# Side-chain requirements of a minibinder for a DUF6455 protein

The starting design was a 91-residue minibinder that set one helix and three strands against a largely helical site on its target, a DUF6455 domain-containing protein from Roseobacteraceae.

Target sequence: MAHDLRDSARHFWMTRSVARVMGLNLSNEMRRGRLEPDGYARMVASCQGCALVEACQSWLGDQTDVSAAPPPGCRIGAQLGRLKRLH

Starting design: QTIYEKDLKVFKKFYKAIEKISKKYKGAILFVFEPEGEIVVIYPDGSLQIYMIESFEKVLKKLSKYDTKIFKQNDDGDFEEISVEELYKLN

Predicted complex (target, then binder):
Amino acid sequence: MAHDLRDSARHFWMTRSVARVMGLNLSNEMRRGRLEPDGYARMVASCQGCALVEACQSWLGDQTDVSAAPPPGCRIGAQLGRLKRLH
Amino acid sequence: QTIYEKDLKVFKKFYKAIEKISKKYKGAILFVFEPEGEIVVIYPDGSLQIYMIESFEKVLKKLSKYDTKIFKQNDDGDFEEISVEELYKLN
């Protein structure tokens, strides 16, 4: 139970961090109707199953400015890219 | 300081808050993040759902069958428990 809560929190934060590094505010995407709440939760769940967590963390640490592209191999990268193009 | 470095500092506080709360508390936890305006609900089974803050009344209805604690991030990045009345005043 406590372990599951921490895992959920970690991957929520990673999803949010990748989006922010790409210049996306996922709350605003929901407000504008481009992202459903269930869609956000599914991205977090996809991130929880990801085998590339360490690579993602390294990629995040390397970004000094807004990135045009998601991390290589990111399971939610296509979804984030779609949202970025709709800006 | 990179975007991730700033995020990581806040994440550590969030993670620590969850550890502290979950030691003795078995109900649902609702986190309010400002200025982004996100509500994150962590259910007792560890599942997670995310909403915009504008949906808070609907979220509270969904949580009516749970014991629920509400936490808001302050300017220092720490989480402070708030009441339902305080949540209404934010919106």

All structures and binding outcomes described here were computed, and none was measured.

On the binder's first helix, V10, F11 and F14 gathered around target W13, while D7 formed a salt bridge with target R20. From the strands, binder F33, V40, L48 and I50 covered target F12. Beside this hydrophobic core, binder E36, E38 and E54 paired with target arginines.

## The third strand and the helical face

Against the target, the Q49G mutant was predicted to perform better than the starting design. Binder Q49, on the third strand, had hydrogen-bonded to target D38, whereas glycine kept no steady contact. Elsewhere, binder D7 gained a salt bridge with target R16 and binder E19 lost its bridge to target R6, so the benefit may have been indirect. This mutant became the working design.

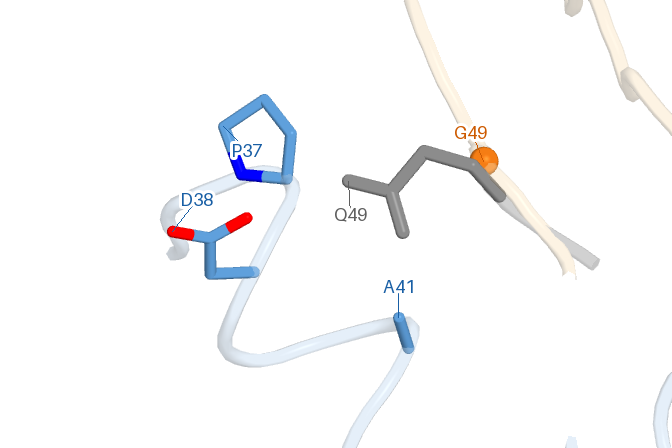
Q49G beside target P37, D38 and A41, with the old side chain in gray, the new in orange and target residues in blue. Each close-up shows one of several predicted models, with close polar atoms joined by dashes; a bond that most other predictions lack is treated as absent in the text.

The I18L mutant probably bound as strongly as the working design, by prediction. On the helix, isoleucine had rested against target L5 and A9, which leucine only grazed. The return of the salt bridge from binder E19 to target R6 may have compensated. I18 was retained.

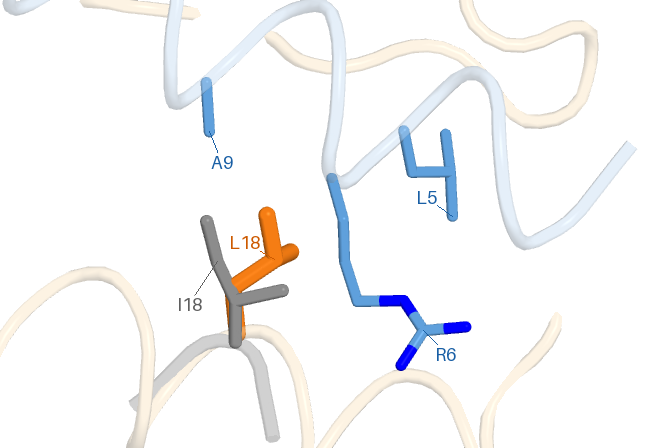
I18L with target L5, R6 and A9.

For F11Q, the prediction in short was likely worse binding. The helix phenylalanine had lain against target R10 and W13, but glutamine reached only W13, and binder D7 lost its backbone hydrogen bond to that tryptophan. A flexible amide presumably covered this surface less well than a flat ring.

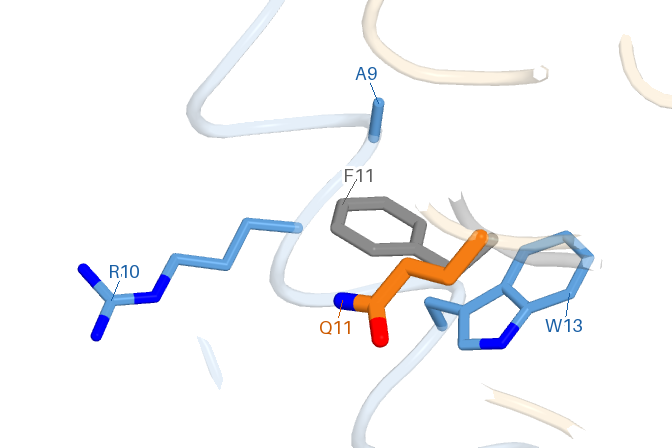
F11Q with target A9, R10 and W13.

Predicted affinity for the I3V mutant stayed about the same. At the start of the helix, the shorter valine still met target R20 and V21 but no longer reached V66, suggesting that this outlying contact mattered little. The replacement was not carried forward.

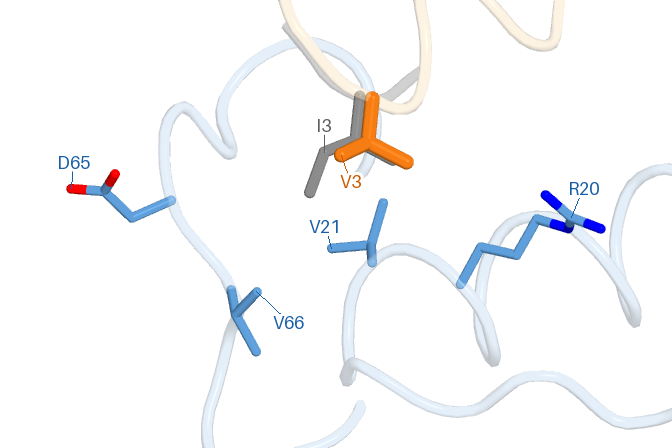
I3V with target R20, V21, D65 and V66.

Modelled binding after Y15L was, tentatively, reduced. Tyrosine and leucine both lay against target R6 from the helix, so the contacts did not explain the difference.

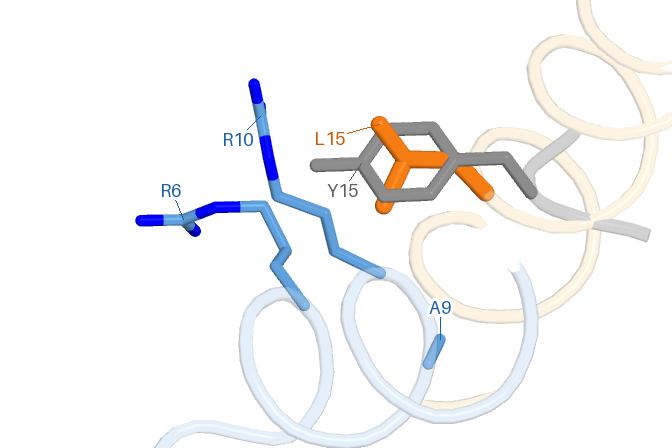
Y15L with target R6, A9 and R10.

## Charged contacts and the hydrophobic core

Against the target, the E38W mutant was predicted to perform far worse than the working design. On the second strand, glutamate had formed a salt bridge with target R16 and hydrogen bonds to target S27 and Y40. Tryptophan offered only packing against target F12, R16 and S27, and neighbouring binder E36 and G37 each lost a polar link. Bulk was apparently a poor substitute for this network.

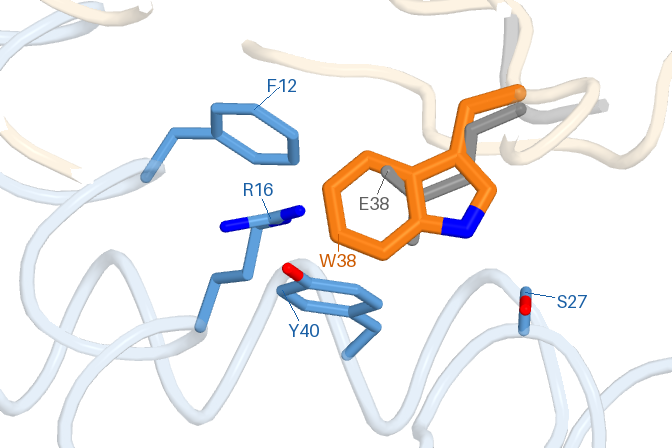
E38W with target F12, R16, S27 and Y40.

The E19D mutant was expected to bind about as strongly as the working design. Aspartate formed a salt bridge from the helix to target R6, which glutamate had scarcely reached, and binder Y15 gained contact with target A9. An ion pair at the rim competes with water, which may be why it added little. E19 stayed.

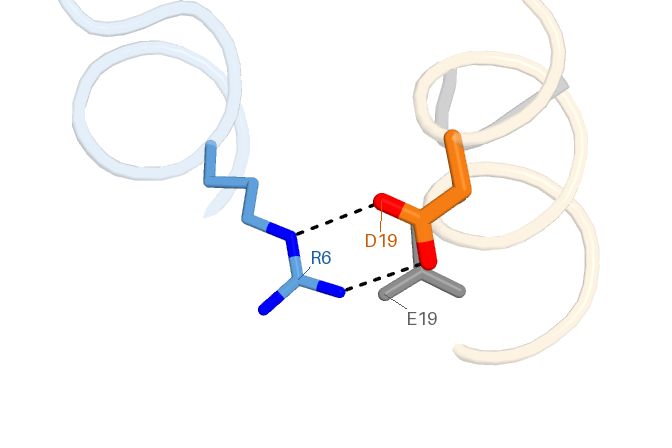
E19D with target R6.

The computed verdict on V10K was likely worse binding. Both helix side chains touched target W13, although binder I3 lost contact with target R20 in the mutant. A compact, nonpolar valine plausibly suited the tryptophan better than a long, charged lysine.

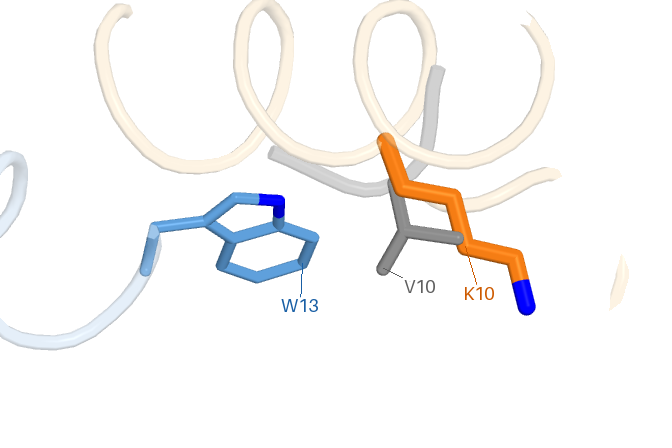
V10K with target W13.

Predicted affinity for the mutant combining T2S, I42V and I50P fell sharply. In the working design, loop residue T2 had brushed target Q63 and T64, second-strand I42 had met target L5, and third-strand I50 had covered target F12 and Y40. The mutant could not be placed reliably on the target, so its contacts were unknown, and no single replacement could be blamed.

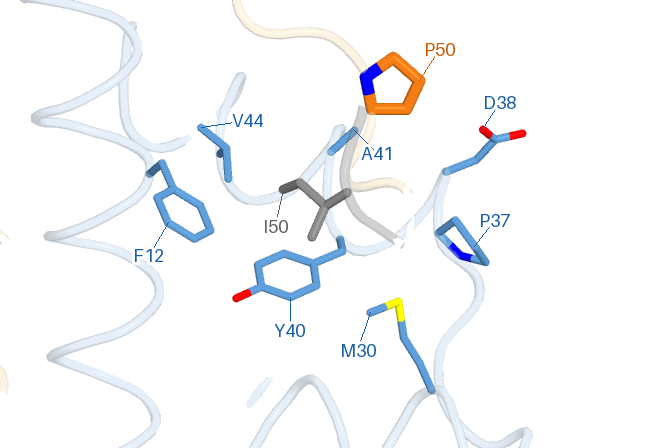
I50P, with the mutant laid onto the earlier design's pose, near target F12, M30, Y40 and A41.

Modelled binding after Y4I, I29K and I42V together was, tentatively, reduced. On the helix, I4 kept the tyrosine's contact with target L60 but not that with S17. On the first strand, K29 gave up the isoleucine's contact with target L5, which binder V42 still reached. Either loss of packing could have contributed.

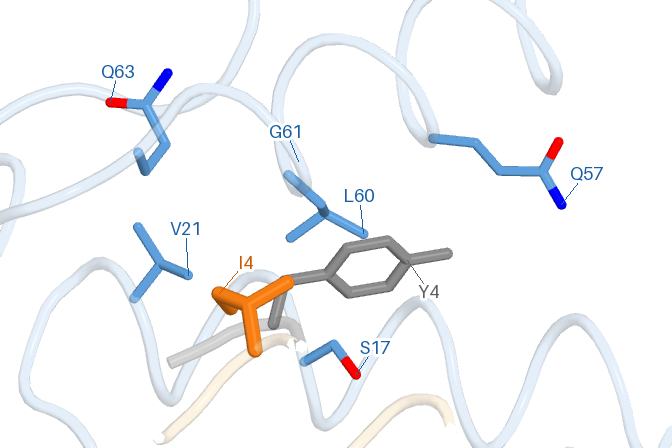
Y4I with target S17, V21, Q57 and L60.

Against the target, the F11I mutant was computed to perform worse than the working design. Like glutamine, isoleucine kept target W13 but lost R10, and the backbone hydrogen bond between binder D7 and target W13 again disappeared. Hydrophobicity alone therefore seemed insufficient at this helix position.

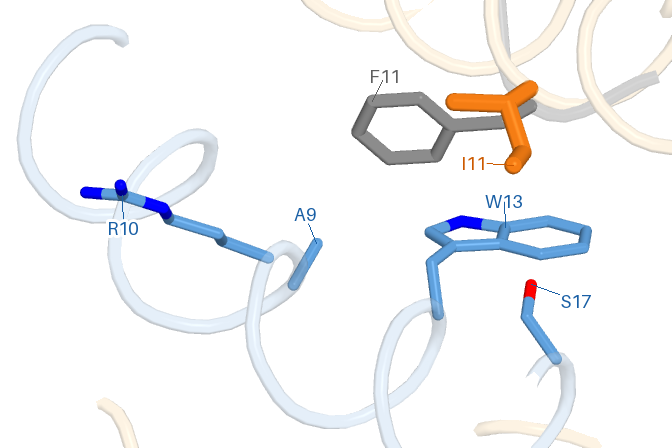
F11I with target A9, R10, W13 and S17.

## The loop between strands and the surface around target L5 and F12

The E36K mutant probably bound more strongly, according to the prediction. The loop glutamate had bridged to target R16 and R20 and made a backbone hydrogen bond to target R31, whereas lysine only skimmed R31. Binder E38 also lost its bridge to target R16. In exchange, binder I42 met target S8, binder L48 regained target F12, and binder G46 made a backbone hydrogen bond to target Q48. Since lysine has no evident attraction to arginines, the gain may have come from a reseating of the strands. The working design now carried Q49G and E36K.

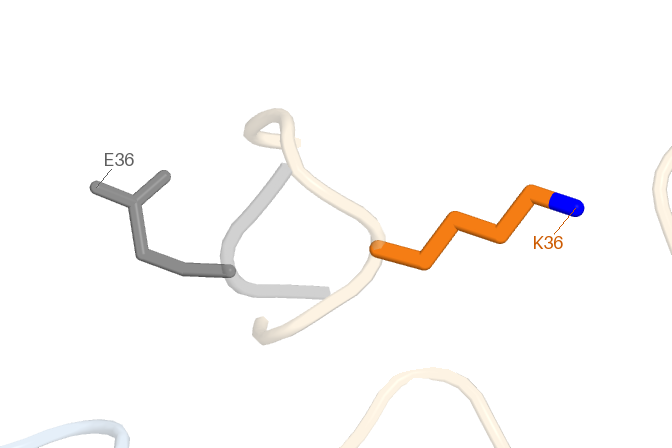
E36K, with the old binder laid onto the new pose and no target residue near enough to be drawn.

For I18L, K36D and I50P together, the prediction in short was likely far worse binding. Binder L18 kept target L5 but lost R6 and A9, and D36 exchanged a glancing contact with target R31 for a hydrogen bond to target N25. Binder P50 held target Y40 but released F12 and M30. Thinner hydrophobic packing was a plausible cause, although the three effects could not be separated.

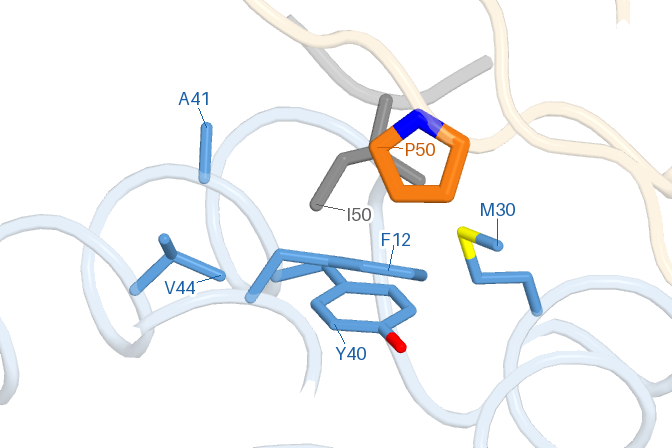
I50P in the triple mutant, with target F12, M30, Y40, A41 and V44.

Predicted affinity for I50P alone dropped steeply. Proline touched target Y40 and A41, where isoleucine had covered F12, M30 and Y40. Proline is short and constrains a strand's backbone, and in this background it apparently could not maintain the packing on target F12.

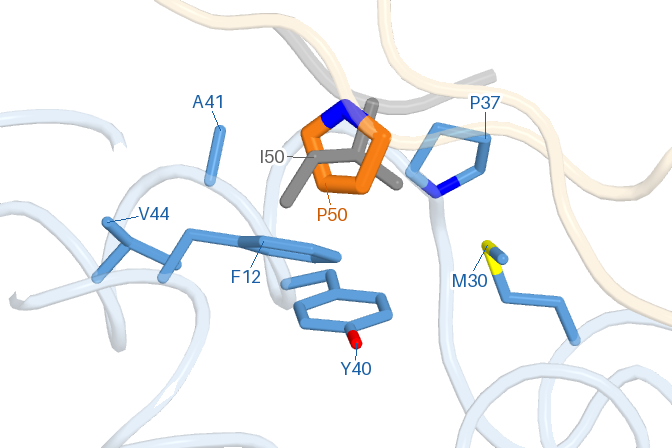
I50P alone, with target F12, M30, P37, Y40, A41 and V44.

Computed binding after F14Y, I42L and D45P was, tentatively, weaker. On the helix, Y14 kept target A9 and W13 but lost F12, and on the second strand, L42 only grazed target L5 and S8, where isoleucine had packed. Loop residue P45 replaced a faint contact with target H3 by a main-chain hydrogen bond to target L5. The looser packing may have outweighed that bond, but no replacement was tested alone.

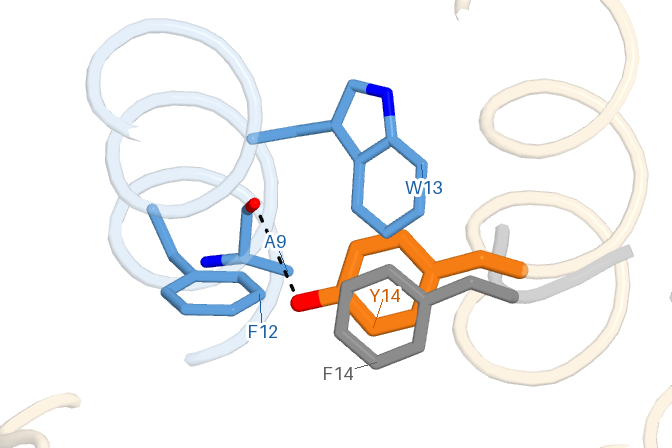
F14Y with target A9, F12 and W13.

Against the target, I18L was predicted to perform worse than the working design, which now contained K36. Isoleucine had spanned target L5, R6 and A9, while leucine met only L5, and binder F14 lost target F12. As the same replacement had earlier been neutral, its cost seemed to depend on how the rest of the binder sat.

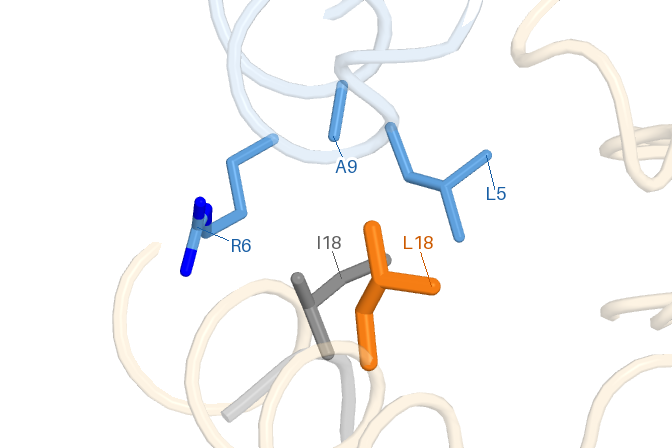
I18L in the K36 background, with target L5, R6 and A9.

The mutant combining I18L, G49Q and I50P probably bound more strongly, as modelled. Binder L18 again met only target L5, now joined there by binder S22. Unlike glycine, binder Q49 hydrogen-bonded to the backbone of target P37, while P50 lost target M30 but lay against F12, Y40 and A41. Glutamine may have positioned the strand so that proline could reach F12, although G49Q was not isolated in this background. All three replacements entered the working design, including two that had been unfavorable singly.

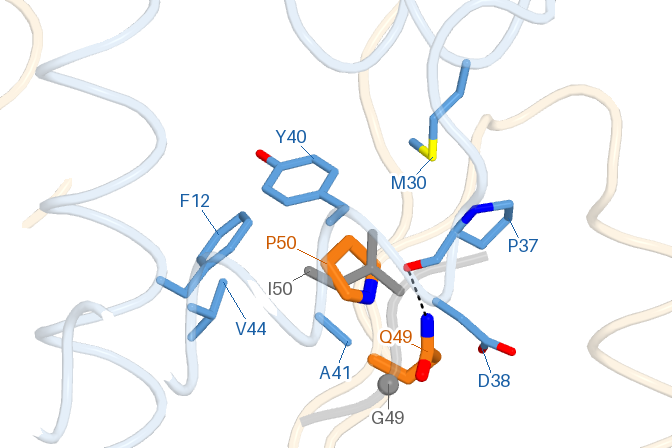
I50P and G49Q with target F12, M30, P37, Y40 and A41.

## The helix aromatics

For Y15L in this working design, the computed verdict was likely much worse binding. Leucine again preserved the contact with target R6, but binder S22 lost target L5 and binder S47 lost target H3. The local contacts explained little, though both Y15L results would fit a preference for an aromatic ring beside the arginine.

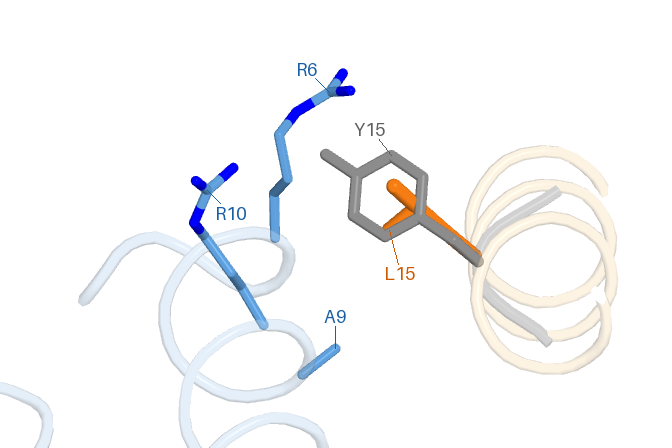
Y15L in the P50 background, with target R6, A9 and R10.

Predicted affinity for the F11L mutant went down markedly. Leucine touched target A9 and W13 but lost R10, and contacts from binder D7, S22 and D45 to target R20, L5 and H3, respectively, were diminished. Glutamine, isoleucine and leucine had all failed to reach R10, suggesting that the ring was needed to span the arginine and the tryptophan.

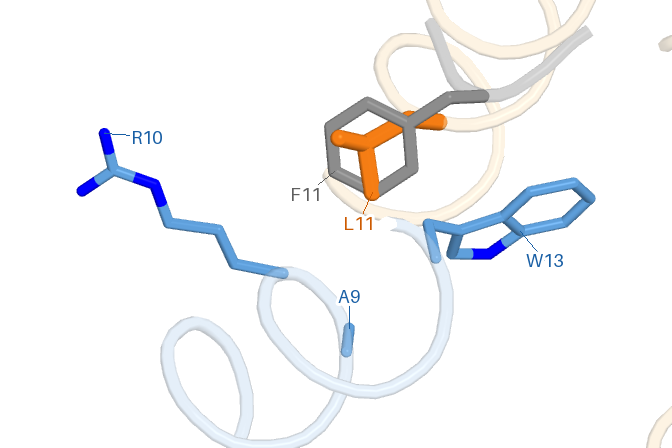
F11L with target A9, R10 and W13.

## The interface as a whole

The best design overall was the one produced by I18L, G49Q and I50P. With Q49 restored, it differed from the start by I18L, E36K and I50P. It was predicted to bind far better than the start, with a confidently modelled interface.

Final design: QTIYEKDLKVFKKFYKALEKISKKYKGAILFVFEPKGEIVVIYPDGSLQPYMIESFEKVLKKLSKYDTKIFKQNDDGDFEEISVEELYKLN

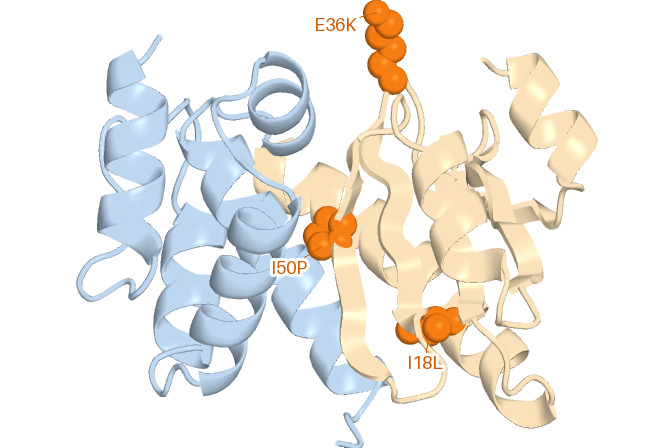
The final complex, with the target in pale blue, the binder in pale orange and side chains that differ from the start as orange spheres.

The predictions favored a binder that enclosed target W13 and F12 in nonpolar side chains, using V10, F11, F14 and F33 for the former and F33, V40, L48 and residue 50 for the latter. They favored aromatic rings at binder positions 11 and 15, against target R10 and R6, and a glutamate at position 38 facing target R16 and Y40. Binder D7 paired with target R16 and R20, although it was never varied.

Binder positions 3 and 19 tolerated conservative replacements, and position 36 did better with lysine than glutamate despite the lost salt bridges. Leucine at 18 and proline at 50 were favored only in combination with Q49. The changes to avoid, by these predictions, were removing either ring at 11 or 15, placing lysine at 10 or tryptophan at 38, and introducing proline at 50 beside glycine at 49.